# Design review: a minibinder for methylated-DNA--protein-cysteine methyltransferase

The target is methylated-DNA--protein-cysteine methyltransferase from Bacilli.

Target sequence: MLQTTYSSPLGKLILLANTDALLGVWYVDQAYLGAKYDLAKIDHSGSPILTQTTEWLDDYFSGRQPAINRLPLAPQTTPFRQQVYQILTTIPYGETMTYQQITERLTQLNHHPTGSARAVGGAVGHNPISIIIPCHRVIGKNGSLTGYAGGLNRKRKLLAFEQQN

Starting binder sequence: QNYSPLEIVEMMRKQNNKEAGALGDALEKGEDEEMTEEEEAKMMAFFELAPILNEIIEKLKELEQ

The predicted pose of the binder on its target:
């Protein structure tokens, strides 16, 4: 595993990848930074995956809408959270989805009742790959912006940025 | 035992991260309901507090040099 930093308009990010996939994108000052990884023990270096991720973020913050499927993602999380993140990647740029709508998509995906808005809230709040897995596009029933690990200010800025592009 | 201000704030950051993680796990194990107002408030507090604690840590490190 290798890590690097990225200077974004919203603050510095830490990028983590293995040889095959991107594992994490975190704001350096967010809660739950690094998830289960001990980032202090991981070497700082470049890799093809980290370079591709940097290029994706350059495109995104330039106002383009890079396709998420350009990057191999491997969030090391529970099967439930992986399904939630799969659904998040389907939320179009500049659009939003509610926690309950995501729960309905889980039920459709599994062909039986799956999860709850409450359980989805937990999964969204623990997204290990910020921005690229677009948990900032998930909103509460009344438009509440809770559940973004990068904080409400960043969530508002990302949503506004996407509305303008 | 006495802790420095920097040590205290670093302990607060570690506890905040632990509480945020535990809340997420608890929400996944809960019943089929929306988050309560209390759960939403806790999640918001944990996520908004993290950058504040990090800013305080950075300022305290500057003073200690």
């Amino acid at each position: 595993m290798l890590q690097t930093t990225y200077s974004s308009p919203l603050g510095k990010l830490i990028l983590l990848a293995n040889t095959d996939a991107l594992l994490g994108v975190w704001y350096v000052d967010q809660a739950y930074l690094g998830a289960k990884y001990d980032l202090a023990k991981i070497d700082h270096s470049g890799s093809p995956i980290l370079t591709q991720t940097t290029e994706w973020l350059d495109d995104y913050f330039s106002g383009r809408q890079p396709a998420i499927n350009r990057l191999p993602l491997a969030p090391q999380t529970t099967p439930f959270r992986q399904q939630v993140y799969q659904i998040l990647t389907t939320i179009p740029y500049g659009e939003t989805m509610t926690y309950q709508q995501i729960t309905e998509r889980l039920t459709q995906l599994n062909h039986h009742p799956t999860g709850s808005a409450r359980a989805v809230g937990g999964a969204v709040g623990h997204n290990p790959i910020s921005i690229i897995i677009p948990c900032h596009r998930v909103i509460g029933k009344n438009g509440s912006l809770t559940g973004y690990a990068g904080g409400l200010n960043r969530k508002r800025k990302l949503l506004a940025f996407e509305q303008q592009n | 035992q006495n802790y420095s201000p920097l040590e205290i704030v670093e302990m607060m950051r570690k506890q905040n991260n632990k509480e945020a993680g535990a809340l997420g796990d608890a929400l996944e194990k809960g019943e089929d309901e929306e988050m309560t107002e209390e759960e939403e408030a806790k999640m918001m507090a944990f996520f908004e507090l993290a950058p504040i604690l990090n800013e305080i840590i950075e300022k305290l490190k500057e003073l200690e040099q």

All structures and binding outcomes here are computed predictions, and none has been measured.

## Gly21→Leu

Gly21→Leu is predicted to be harmful, so the starting sequence remains the working design. Gly21, in the binder's first helix, only grazes the target's Tyr32 and His126. The mutant cannot be placed reliably on the target, so its contacts are unknown. A plausible reading is that glycine lets the helix approach these two rings more closely than leucine would allow.

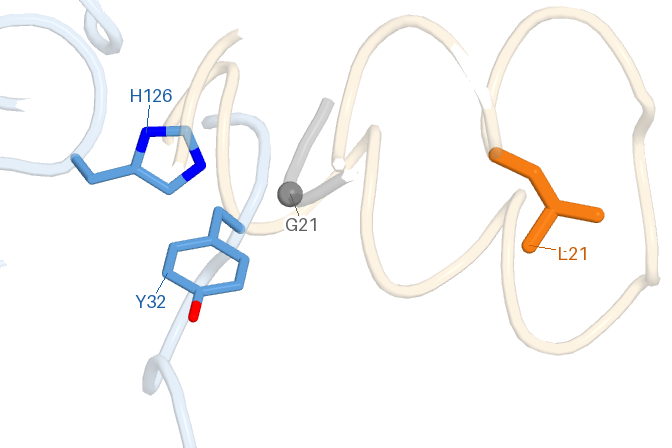
Gly21→Leu overlaid on the earlier design's pose, with the old residue in gray, the new side chain in orange and the target's Tyr32 and His126 in blue. Here and below, any dashes link polar atoms that lie close in one sampled model; the discussion ignores those that don't recur across predictions.

## Asp32→Gly

This mutation is predicted to be harmless, but it offers no gain and is not kept. Asp32, in the loop between the binder's helices, brushes target Ser116, while glycine brushes both Ser116 and Arg118. The backbones of binder Gly30 and Glu31 gain hydrogen bonds to target Arg118, and binder Glu28 gains one to target Thr78. Some packing against the target's Arg81 and Gly147 is lost, so the changes may simply cancel.

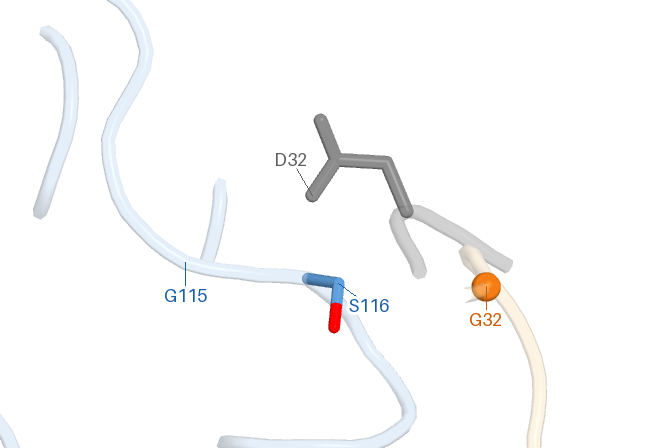
Asp32→Gly beside the target's Gly115 and Ser116.

## Asn54→His

Asn54→His is predicted to be highly advantageous, and this mutant becomes the working design. Asn54, in the binder's second helix, rests against target Asp29 and hydrogen-bonds to its backbone. Histidine bonds to the backbone of target Val28 instead and lies against both residues. Its ring probably suits this target loop because it covers more surface while still offering a polar group.

Elsewhere, the backbone of binder Gly24 gains a hydrogen bond to target Arg81. Binder Glu28 shifts its packing from that arginine to target Thr78, to which it also hydrogen-bonds, and binder Glu48 loses its bond to the backbone of target Leu152. The benefit may therefore not be wholly local.

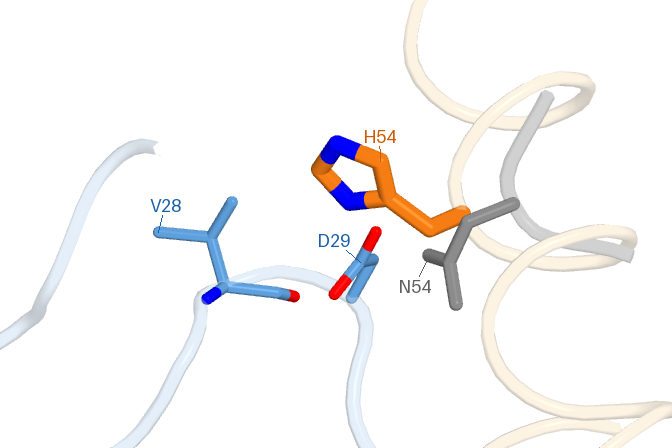
Asn54→His with the target's Val28 and Asp29.

## Asn17→Tyr

Tyrosine in place of Asn17 is predicted to be severely damaging and is discarded. From the binder's first helix, Asn17 lies against target Tyr32 and hydrogen-bonds to its backbone. No dependable binding arrangement emerges for the mutant. A short amide is well suited to meeting a backbone at close range, and the long aromatic side chain probably cannot reproduce that geometry.

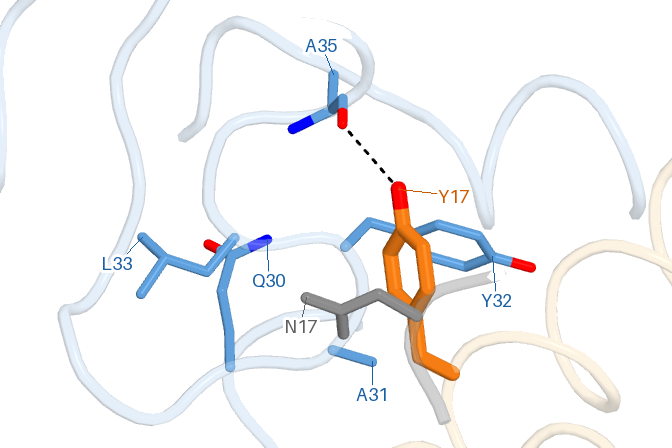
Asn17→Tyr among the target's Gln30, Ala31, Tyr32, Leu33 and Ala35.

## Asn17→Leu

Asn17→Leu is also predicted to be very harmful, so the working design keeps asparagine. Leucine is much nearer to asparagine in size, yet its side chain cannot hydrogen-bond to the backbone of target Tyr32. The mutant's placement is again uncertain. Together, the two substitutions suggest that this position needs its polar bond, and that hydrophobic surface is no substitute.

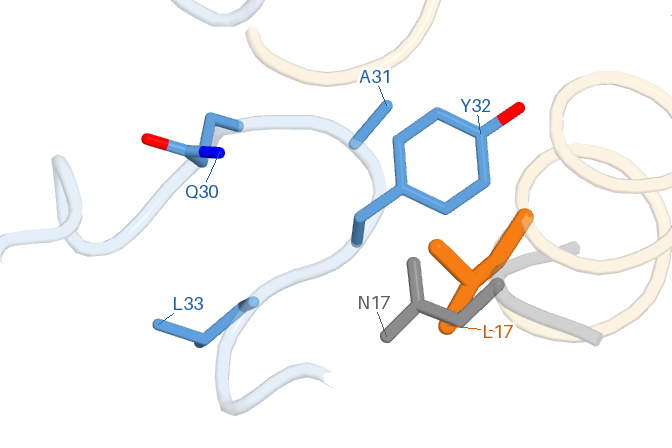
Asn17→Leu near the target's Gln30, Ala31, Tyr32 and Leu33.

## Gly21→His

Histidine at binder position 21 is predicted to be highly damaging and is dropped. Glycine sits just within reach of the target's Tyr32 and His126, whereas the mutant yields no trustworthy complex. Since a polar ring and a hydrophobic leucine both fare poorly here, lack of room is the likeliest shared cause.

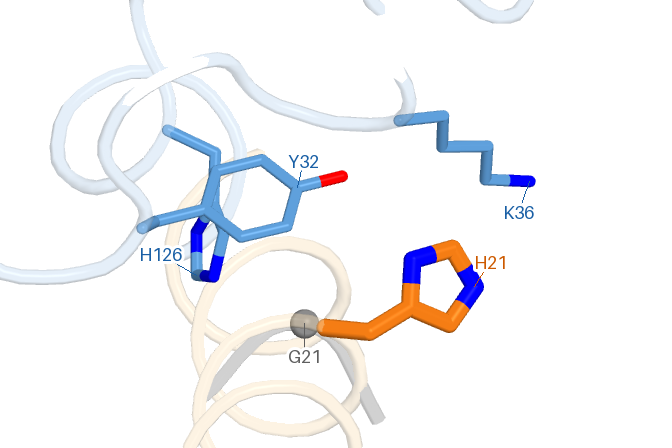
Gly21→His overlaid on the earlier design's pose, with the target's Tyr32, Lys36 and His126.

## Glu39→Arg

This charge reversal is predicted to be very harmful and is not adopted. Glu39, in the binder's second helix, forms a salt bridge with target Arg118, while the new arginine finds no lasting partner. Binder Ala26 and Leu27 also lose their backbone hydrogen bonds to Arg118, and Leu27 comes away from target Gly122. Binder Thr36 and Glu37 pick up contacts with Arg118, including a salt bridge from Glu37, but these apparently do not compensate.

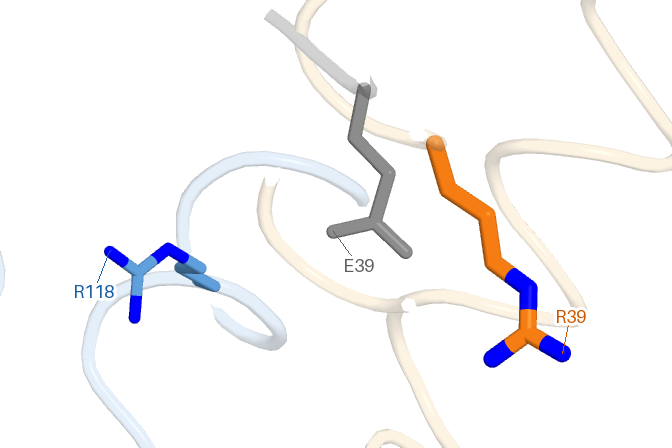
Glu39→Arg with the target's Arg118.

## Glu39→Asn

Glu39→Asn is predicted to be severely damaging too, and glutamate stays. Asparagine makes no stable target contact, so the salt bridge disappears, along with the same contacts from binder Ala26 and Leu27. Because this replacement is neutral, charge repulsion alone cannot explain both mutants. More likely, glutamate holds target Arg118 where the backbone at the end of the binder's first helix can also engage it.

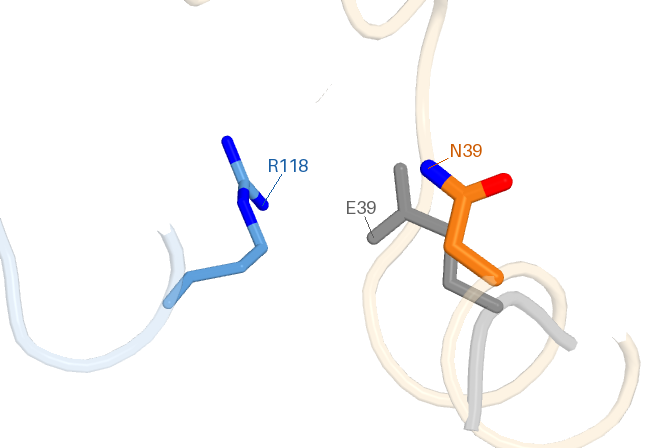
Glu39→Asn with the target's Arg118.

## Ala20→Val

Valine in place of Ala20 is predicted to be very helpful, and it joins His54 in the working design. Alanine, in the binder's first helix, contributes a backbone hydrogen bond to target His126. Valine keeps that bond and adds packing against the target's Tyr32 and His126. Its two methyl branches probably fill unused space beside the rings. Binder position 21 borders the same pair, so neighboring positions seem to differ sharply in the room they have.

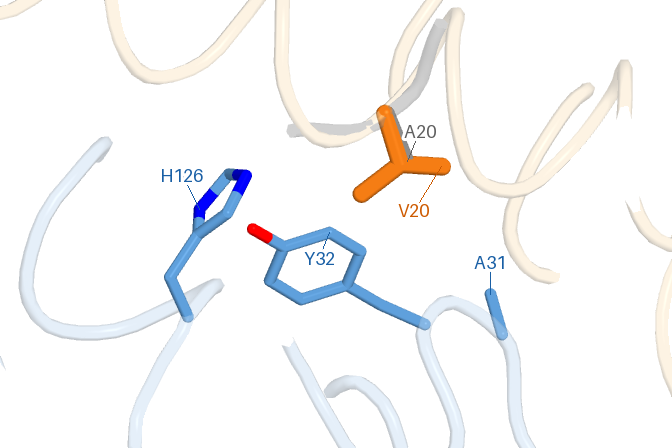
Ala20→Val with the target's Ala31, Tyr32 and His126.

## Phe47→Val

Phe47→Val is predicted to be damaging and is left out. From the binder's second helix, phenylalanine reaches the target's Ala31, Gly125, Gly147, Tyr148 and Ala149. Valine touches only Ala149. This patch consists mostly of small residues, which likely leave space for a broad ring that a short hydrophobic side chain cannot fill.

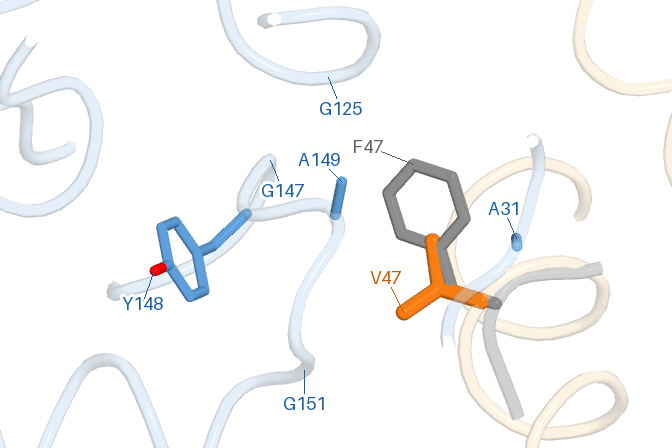
Phe47→Val among the target's Ala31, Gly125, Gly147, Tyr148, Ala149 and Gly151.

## Glu28→Lys

Replacing Glu28 with lysine is predicted to be very harmful, and the working design is unchanged. Near the end of the binder's first helix, glutamate hydrogen-bonds to target Thr78, lies against Thr78 and Phe80, and forms a salt bridge with Arg81. Lysine touches Thr78 and Arg81, but brings a positive charge close to the target's Lys36 and Arg81.

Backbone hydrogen bonds also break, from binder Ala26 and Leu27 to target Arg118 and from binder Glu33 to target Ala117. New contacts, including a salt bridge between binder Asp25 and target Lys36, do not make up the loss. Trading attraction for repulsion probably unsettles this whole end of the binder.

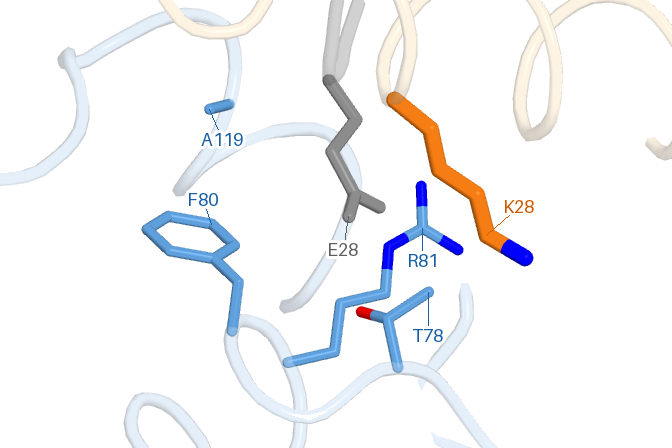
Glu28→Lys with the target's Thr78, Phe80, Arg81 and Ala119.

## Asp32→Glu

Asp32→Glu is predicted to be tolerated, with no clear benefit, and is not carried forward. In the working design, this loop residue now makes a backbone hydrogen bond to target Ser116. The longer glutamate preserves it and reaches target Arg118, adding packing and a salt bridge. The contacts do not explain why these additions bring no improvement.

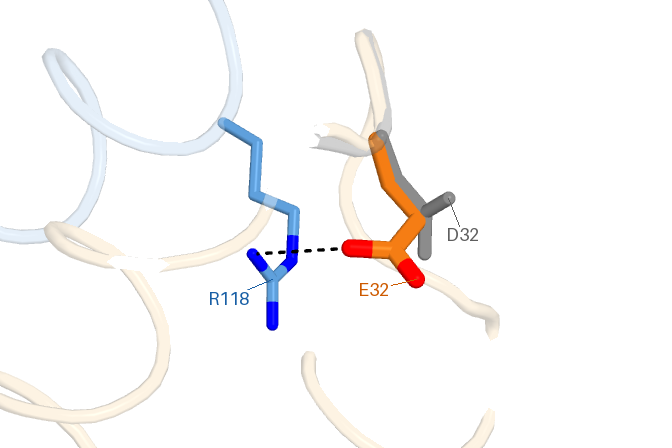
Asp32→Glu with the target's Arg118.

## Lys29→Glu

Reversing the charge of binder Lys29 is predicted to be harmless, though without advantage, so lysine stays. Neither residue holds a contact with the target from this spot at the end of the first helix. The contrast with binder position 28 suggests that charge matters mainly where a side chain meets a charged partner.

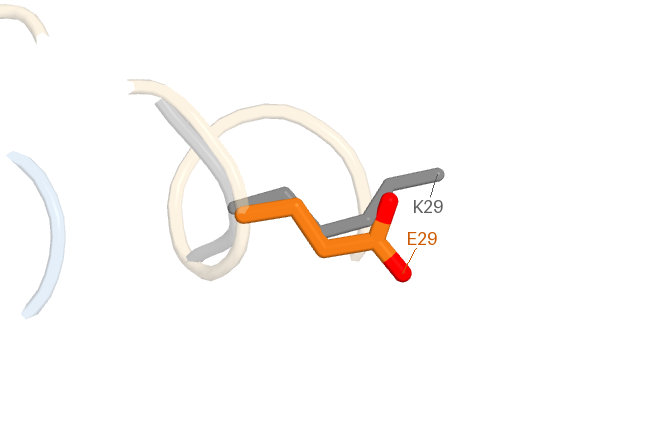
Lys29→Glu, with no target residue near enough to be drawn.

## Asp32→Gly with Val20 and His54 present

On the Ala20→Val/Asn54→His background, Asp32→Gly is again predicted to be tolerated and again is not retained. Glycine keeps the backbone hydrogen bond to target Ser116, and binder Gly30 gains one to target Arg118. Aspartate, glutamate and glycine all fare similarly, which fits a position that works through its main chain.

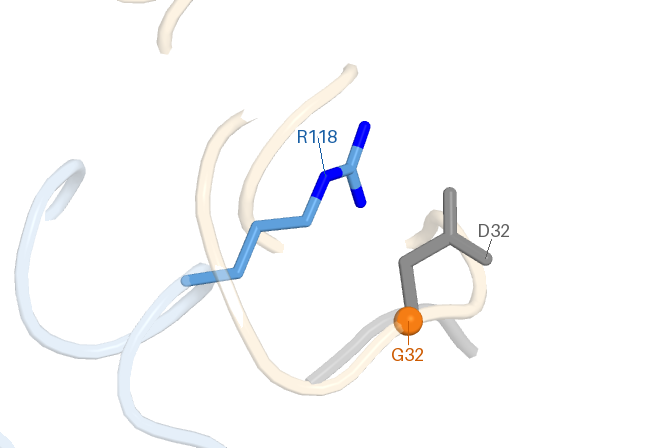
Asp32→Gly with the target's Arg118.

## Glu31→Lys

The Glu31→Lys mutation is predicted to be harmless, leaving the mutant about level with the working design, which stands. Either residue at this binder loop position only skims target Arg118. The contact is presumably too slight for the sign of the charge to matter.

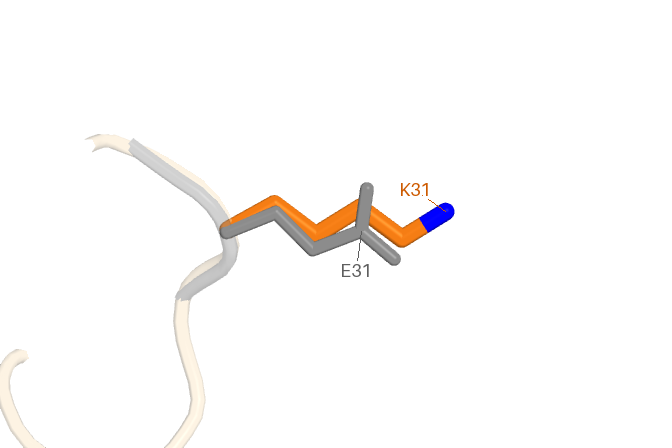
Glu31→Lys, with no target residue within drawing range.

## Gly30→Trp

Tryptophan in place of Gly30 is predicted to be severely damaging and is set aside. Glycine begins the binder's loop, in glancing contact with target Arg118, and the mutant has no reliably modelled position on the target. The large ring may crowd that arginine, or the turn may need backbone angles that favor glycine. This one mutant cannot separate the two explanations.

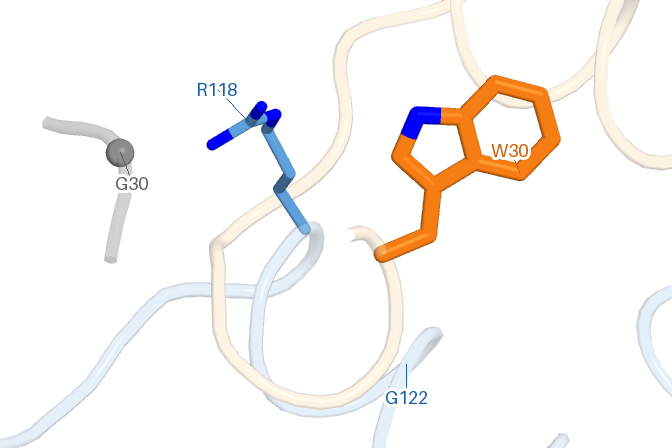
Gly30→Trp overlaid on the earlier design's pose, with the target's Arg118 and Gly122.

## Ala20→Val/Asn54→His

The best design overall carries Ala20→Val/Asn54→His. The pair is predicted to be highly advantageous relative to the start, and the interface is modelled with confidence.

Final binder sequence: QNYSPLEIVEMMRKQNNKEVGALGDALEKGEDEEMTEEEEAKMMAFFELAPILHEIIEKLKELEQ

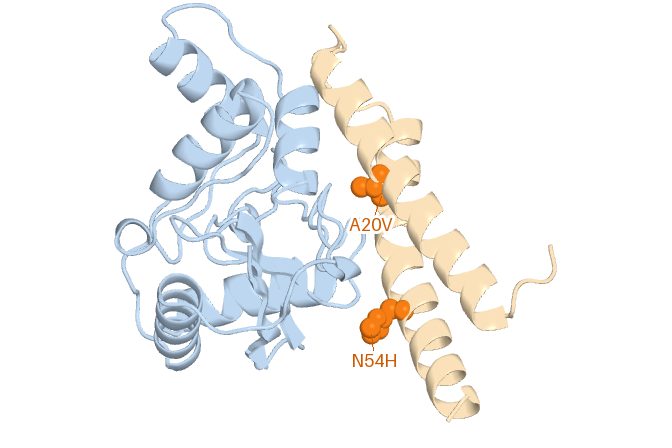
The whole final complex, with the target in pale blue, the binder in pale orange and the binder's Val20 and His54 side chains as orange spheres.

## What this target wants from a binder

Around the target's Tyr32 and His126, the predictions favor a close fit from the binder's first helix: a short hydrogen-bonding amide at position 17, a small branched hydrophobe at 20 and glycine at 21. On the second helix, they favor a broad aromatic ring at 47 and histidine at 54, where it can both pack against the target's Val28–Asp29 loop and bond to its backbone.

The target's Arg81 and Arg118 are best met by glutamates at binder positions 28 and 39, respectively. In the modelled complex, Arg118 is also held by the backbones of binder Ala26, Leu27 and Glu33 and by packing from Leu27 and Met35. Binder Met44, Ala50 and Pro51 add packing elsewhere, though none of these supporting positions has been varied.

The predictions argue against bulk at binder positions 21 and 30, leucine or tyrosine at 17, a smaller hydrophobe at 47, and loss of the negative charge at 28 or 39. Binder positions 29, 31 and 32 accept the substitutions tried, but offer no predicted gain in binding.